Side-chain choices for a nanobody against a phage tail assembly protein

How can a binder cover an oily surface while satisfying the polar groups scattered across it? This largely helical site on a phage tail assembly protein from Bacillales mixes methionines and other nonpolar side chains with acids, amides and exposed backbone.

The target sequence is: MPALQKEATATTNDGLVITFKKPYPFEGKEYTEVNLSQLEQLSGEDMIETDRIFQSEGNFAPVPEMTFAYACILAARASDKPIEFFKGLPLKESVKLKNMVMGFLNN

The starting nanobody is: QLQLVESGGGLVQAGGSMRLSCAASGTFPLNIVGWHRQAPGKQRELVAKIVRKMILYDDSVKGRFTISRDNTKNTVYLQMNSLKVEDTAVYYCAAIIVLNGFEFYWGQGTQVTVSS

Folding the sequences together gives this model.
């Protein structure tokens, strides 16, 4: 079913939206942006789960928050997109994602 | 260049308390900070961290340790209560700082030894 609740409503958060330079094809659909405004709604439990997923994927870093892999996990938790959506982004958009998530966590 | 300097470690009896401090040189905000520890023969593990006002503790220290931050002194603390011999380790401060981008820093470490 289409997600009608995702139509532009009064709850738009422009600072947490990544706009793609070119349409991004994923699973038979094209996207011009992805909205990560739900990052603001994540909790400590989301952080705990994100850390666990990071380790379960075989990633090892002293500060996971600085990695692209961590950014993908958080973005998936903060959107209706699966982690594969983010891992498949073109390199330029991947850098935007990493920087946005890191900036959010440092705010 | 930014440096993180830990202090407050030493020898303490089991059941005792100790407070570690981590002072950042300079006046940069410490928005993502944490404490890690490394026991002999083990990998460095997270003890506690502060990320965007959220605080996480490793299960082994929850209820006994408290991480806090004093923005006026650019210092992060780890209050350790009800210490156990298993808490013996080198404790490292870590921080992510925004300067010309995101930069990660470790401290040099401070030894905490808990005797029975």
């Amino acid at each position: 079913m289409p997600a009608l609740q995702k139509e532009a409503t009064a709850t738009t958060n422009d600072g947490l939206v990544i706009t793609f330079k070119k349409p991004y094809p994923f699973e038979g659909k094209e996207y011009t942006e992805v909205n990560l405004s739900q990052l603001e709604q994540l909790s400590g439990e989301d952080m705990i789960e994100t850390d666990r997923i990071f380790q379960s994927e075989g990633n090892f870093a002293p500060v996971p928050e600085m990695t692209f892999a961590y950014a993908c996990i958080l973005a998936a938790r903060a959107s209706d997109k699966p982690i594969e959506f983010f891992k498949g982004l073109p390199l330029k958009e991947s850098v935007k994602l990493k920087n946005m998530v890191m900036g959010f966590l440092n705010n | 260049q930014l440096q993180l300097v830990e202090s407050g470690g030493g020898l303490v009896q089991a059941g005792g308390s100790m407070r570690l401090s981590c002072a950042a040189s300079g006046t940069f905000p410490l928005n993502i900070v944490g404490w890690h520890r490394q026991a002999p023969g083990k990998q460095r593990e997270l003890v506690a961290k502060i990320v965007r006002k959220m605080i996480l503790y490793d299960d082994s220290v929850k209820g006994r340790f408290t991480i806090s931050r004093d923005n006026t002194k650019n210092t992060v603390y780890l209050q350790m209560n009800s210490l156990k011999v298993e808490d013996t380790a080198v404790y490292y401060c870590a921080a992510i700082i925004v300067l010309n981008g995101f930069e990660f820093y470790w401290g040099q470490g401070t030894q905490v030894t808990v005797s029975s």

Structures and binding outcomes here are a computer model's plausible guesses, and none is measured. Each round makes a replacement in the incumbent, the best design so far. Numbering runs sequentially along each chain rather than following an antibody scheme.

What does Arg52Leu do in the binder's CDR2 loop? It is predicted to impair binding. Arginine forms a salt bridge with target Glu40, hydrogen-bonds to the backbone of target Phe104, and lies against that residue and Leu105. Leucine's side chain can make neither polar interaction, a plausible cause, though its pose is uncertain. Arg52 stays.

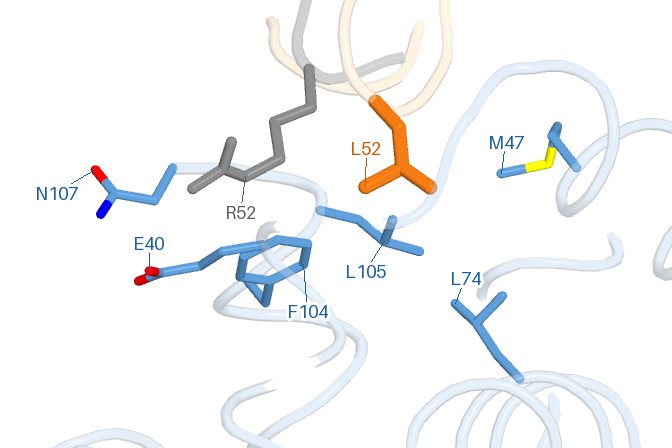
Arg52Leu near target Glu40, Phe104 and Leu105, with the old side chain gray, the new one orange and target residues blue. Here and below, any dashes link polar atoms that lie close in one sampled model; only those that persist from model to model count as bonds in the text.

How does Val51Phe fare next door? Predicted binding is greatly reduced, so valine remains. It nestles against target Met47 and Leu105, where a ring may be too bulky, but the variant yields no reliable structure to confirm this.

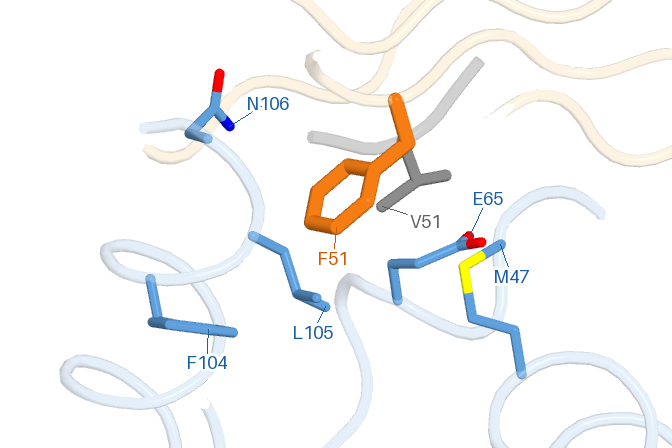
Val51Phe laid onto the earlier design's pose, near target Met47, Glu65 and Leu105.

What follows from Phe102Ile in CDR3? The variant is predicted to bind more weakly and is dropped. The original ring lies across target Met102, Gly103 and Asn106. A flat face probably suits the helix surface that glycine leaves open, although the isoleucine variant cannot be placed with confidence.

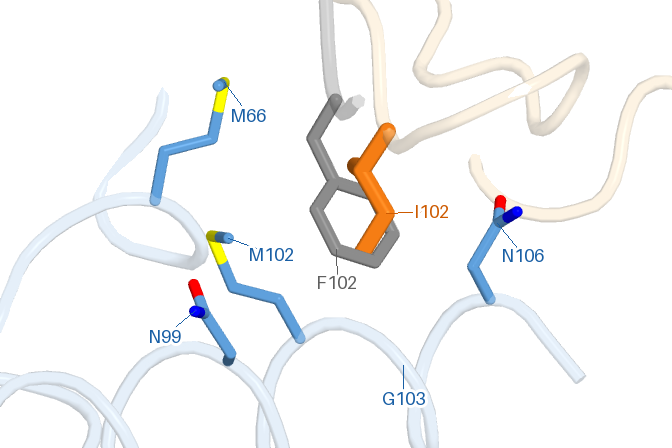
Phe102Ile beside target Met102, Gly103 and Asn106.

What about Phe104Leu, also in the binder's CDR3? It is predicted to improve binding greatly and joins the incumbent. Both side chains touch target Val63 and Met66. With leucine, binder Ile96 also reaches target Met102 and framework Trp106 reaches target Val63, while binder Val98 eases away from target Asn106. The smaller residue may let its neighbours settle closer.

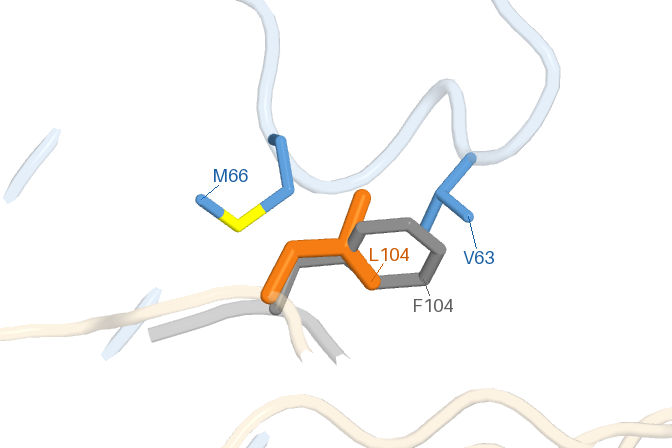
Phe104Leu beside target Val63 and Met66.

How does Met54Val in CDR2 compare? Predicted binding is essentially unchanged, and methionine stays. Valine keeps contact with target Gly44 and Met47 but loses Ser43, while binder Val51 picks up target Glu65. These small shifts may cancel.

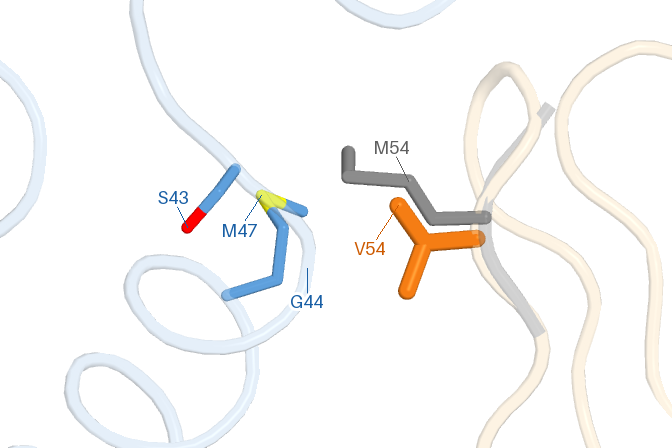
Met54Val beside target Ser43, Gly44 and Met47.

What happens with Phe102Leu? Predicted binding falls sharply, so the ring is retained. Leucine still meets target Met102 and Asn106 but misses Gly103. Binder Arg52, Ile96 and Leu104 also lose their links to target Glu40, Met102 and Met66, respectively, suggesting that the ring helps seat the wider interface.

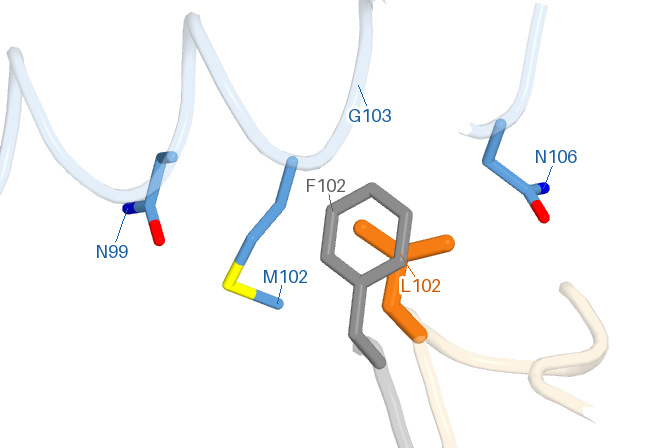
Phe102Leu near target Met102, Gly103 and Asn106.

What is the effect of Met54Gln? The variant is predicted to bind about as well as the incumbent, which stands. Like methionine, glutamine touches target Ser43, Gly44 and Met47, and it adds a hydrogen bond to the Gly44 backbone. That bond may only repay the cost of taking an amide out of water.

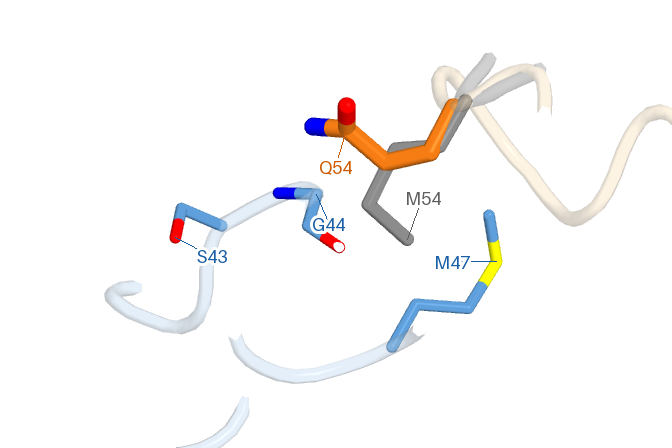
Met54Gln near target Ser43, Gly44 and Met47.

How does Arg52Ile turn out? It is predicted to impair binding severely and is discarded. In this incumbent, arginine pairs with target Glu40 and rests on target Phe104 and Leu105. Isoleucine lacks its charge and reach, which may matter, but no dependable pose emerges.

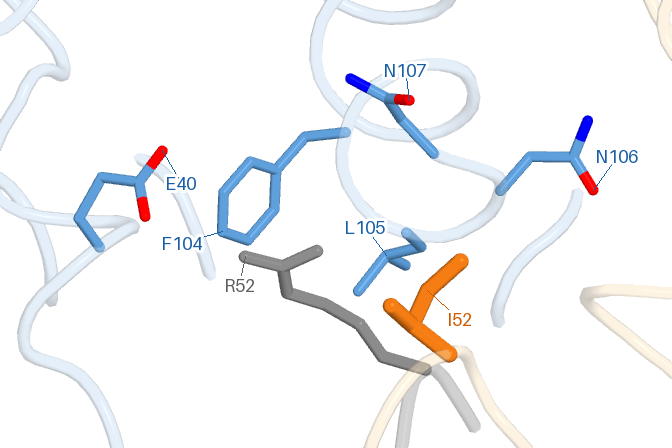
Arg52Ile near target Glu40, Phe104 and Leu105.

What does Ile32Thr do in CDR1? Predicted binding is reduced, and isoleucine stays. Threonine trades packing against target Leu105 and Asn106 for a hydrogen bond to Asn106, while binder Ile96 shifts from target Met102 to Asn106. Nonpolar coverage appears to be worth more here than the new bond.

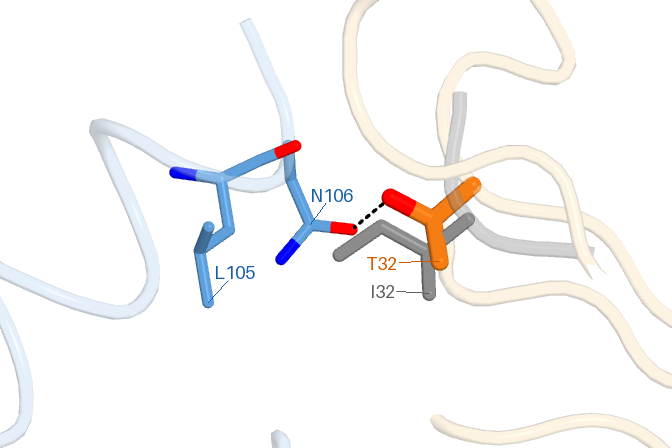
Ile32Thr beside target Leu105 and Asn106.

Where does Val98Arg in CDR3 lead? This variant is predicted to bind more tightly and becomes the incumbent. Either residue only grazes target Asn106, so the contacts do not explain the gain.

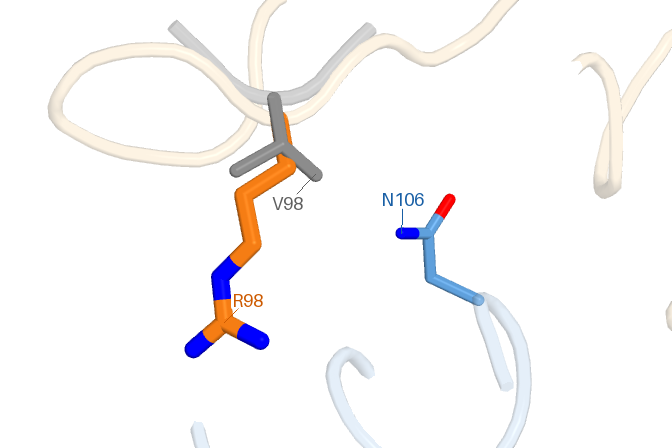
Val98Arg near target Asn106.

And Arg98Gly at the same position? It is predicted to impair binding, so arginine is kept. Contact with target Asn106 is marginal before and after. Glycine might loosen the loop, but the contacts offer no evidence for that.

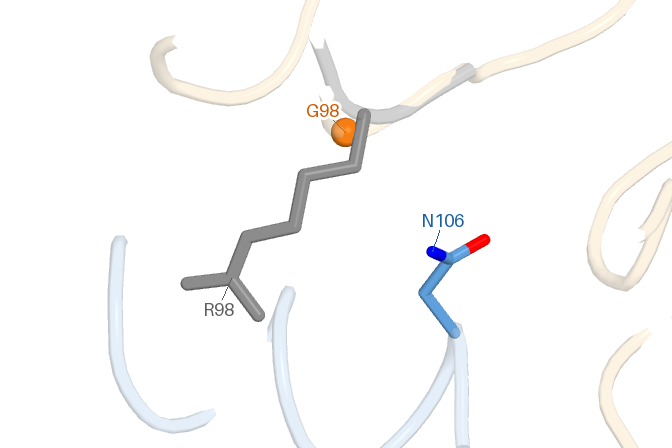
Arg98Gly near target Asn106.

What comes of Leu104Phe, restoring the starting residue? Predicted binding is much reduced, and leucine stays. The ring still touches target Val63 and Met66, but binder Ile96 loses target Met102, binder Trp106 loses target Val63, and framework His36 loses a hydrogen bond to the backbone of target Pro62. Extra bulk again seems to hold neighbouring residues off the target.

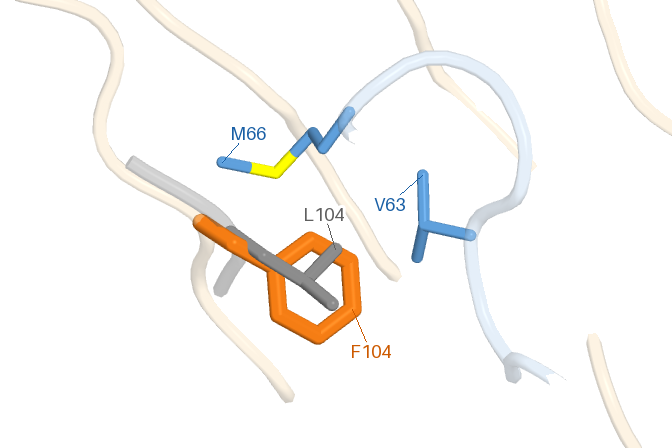
Leu104Phe beside target Val63 and Met66.

How does Asn31Glu in CDR1 fare? The variant is predicted to bind far more weakly and is set aside. Both residues touch target Asn106, but only asparagine hydrogen-bonds to its backbone. Exchanging an amide for a carboxylate, which cannot donate a hydrogen bond, is the likely cost.

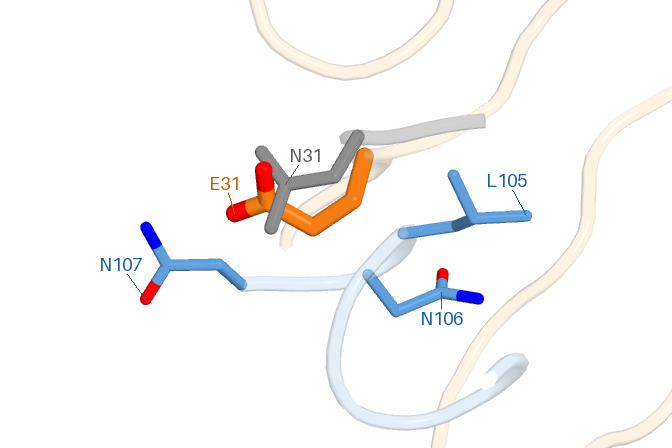
Asn31Glu near target Leu105, Asn106 and Asn107.

What does Arg52Leu do to the present incumbent? Predicted binding is again reduced, so arginine remains. Leucine preserves the packing against target Phe104 and Leu105 but loses the hydrogen bond to the Phe104 backbone. This incumbent shows no salt bridge to target Glu40, which suggests that the backbone bond matters in itself.

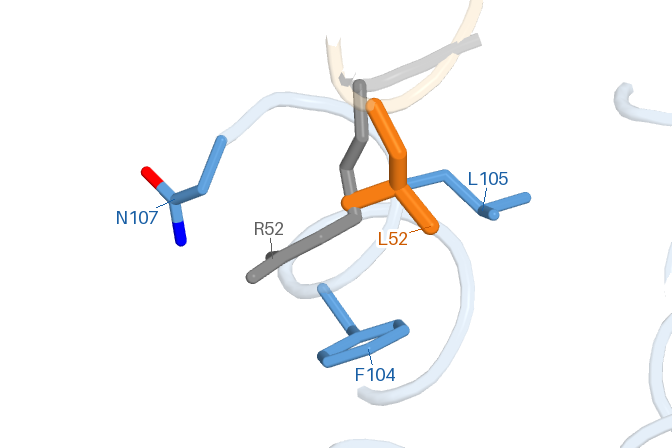
Arg52Leu beside target Phe104, Leu105 and Asn107.

How about Arg52Tyr? It is predicted to impair binding greatly and is not adopted. The rigid ring probably cannot reproduce arginine's bond to the target Phe104 backbone while fitting against that residue and Leu105, though the variant's placement is unreliable.

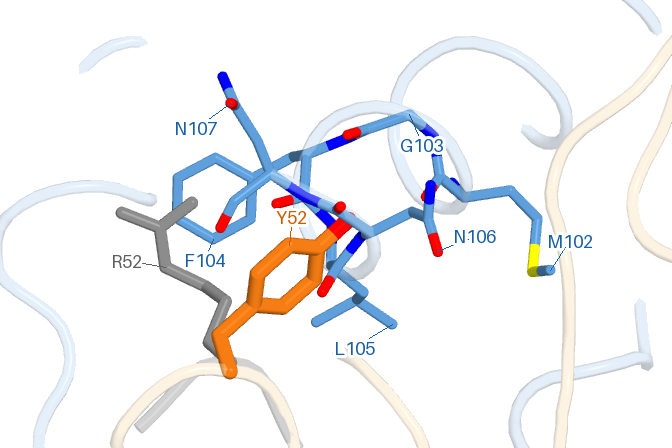
Arg52Tyr laid onto the earlier design's pose, near target Phe104, Leu105 and Asn106.

What results from Met54Phe? Predicted binding is improved, and this round supplies a new incumbent. Phenylalanine touches the same target residues as methionine: Ser43, Gly44 and Met47. Since valine and glutamine make little difference, the gain may come from a broad ring covering the surface around glycine more fully.

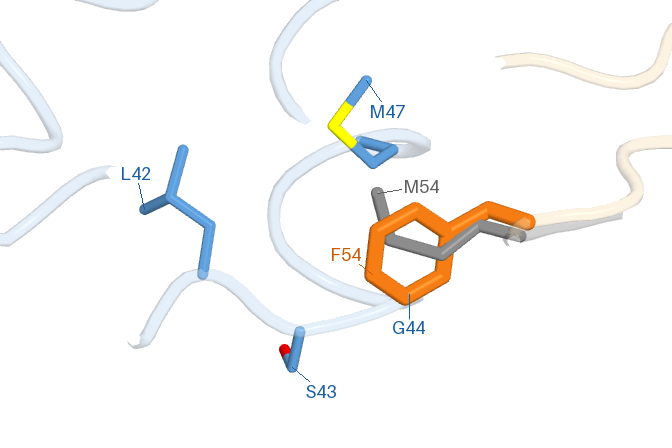
Met54Phe beside target Ser43, Gly44 and Met47.

What does Arg52Phe bring? The variant is predicted to bind much more weakly, and the incumbent holds. Here arginine has both the salt bridge to target Glu40 and the bond to the target Phe104 backbone, alongside its packing. A phenyl ring can supply neither, a likely reason, although no trustworthy pose is available.

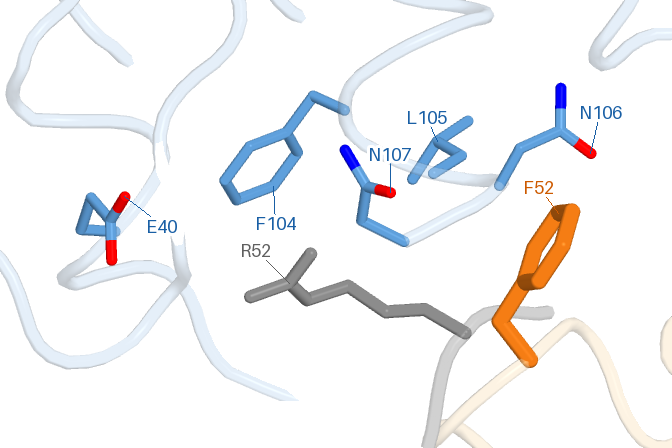
Arg52Phe near target Glu40, Phe104 and Leu105.

The best design overall carries Met54Phe/Val98Arg/Phe104Leu. Its interface is modelled with confidence, and it is predicted to bind far more tightly than the start.

Its sequence is: QLQLVESGGGLVQAGGSMRLSCAASGTFPLNIVGWHRQAPGKQRELVAKIVRKFILYDDSVKGRFTISRDNTKNTVYLQMNSLKVEDTAVYYCAAIIRLNGFELYWGQGTQVTVSS

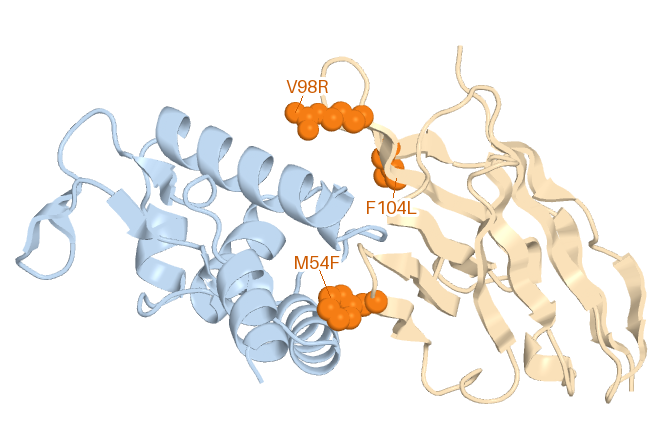
The final complex, with the target pale blue, the binder pale orange and the Met54Phe/Val98Arg/Phe104Leu side chains as orange spheres.

What, then, does this target want? The predictions favor nonpolar coverage matched to local shape. Binder rings at 54 and 102 suit the helix surfaces at target Gly44 and Gly103. Aliphatic residues do better elsewhere: binder Leu104 against target Val63 and Met66, and binder Val51 and Ile32 against target Leu105. Polar anchoring comes from binder Asn31 and Arg52, which bond to the target backbone, with arginine also reaching target Glu40. Binder Lys49 pairs with target Asp51 and Glu65, and binder His36, Leu56, Ile96 and Trp106 add further contacts, though these positions are untested. Arginine is preferred at binder position 98 for reasons that remain unclear.

The predictions argue against rings at binder positions 51 and 104, leucine or isoleucine at 102, threonine at 32, glutamate at 31, glycine at 98, and aliphatic or aromatic replacements for Arg52.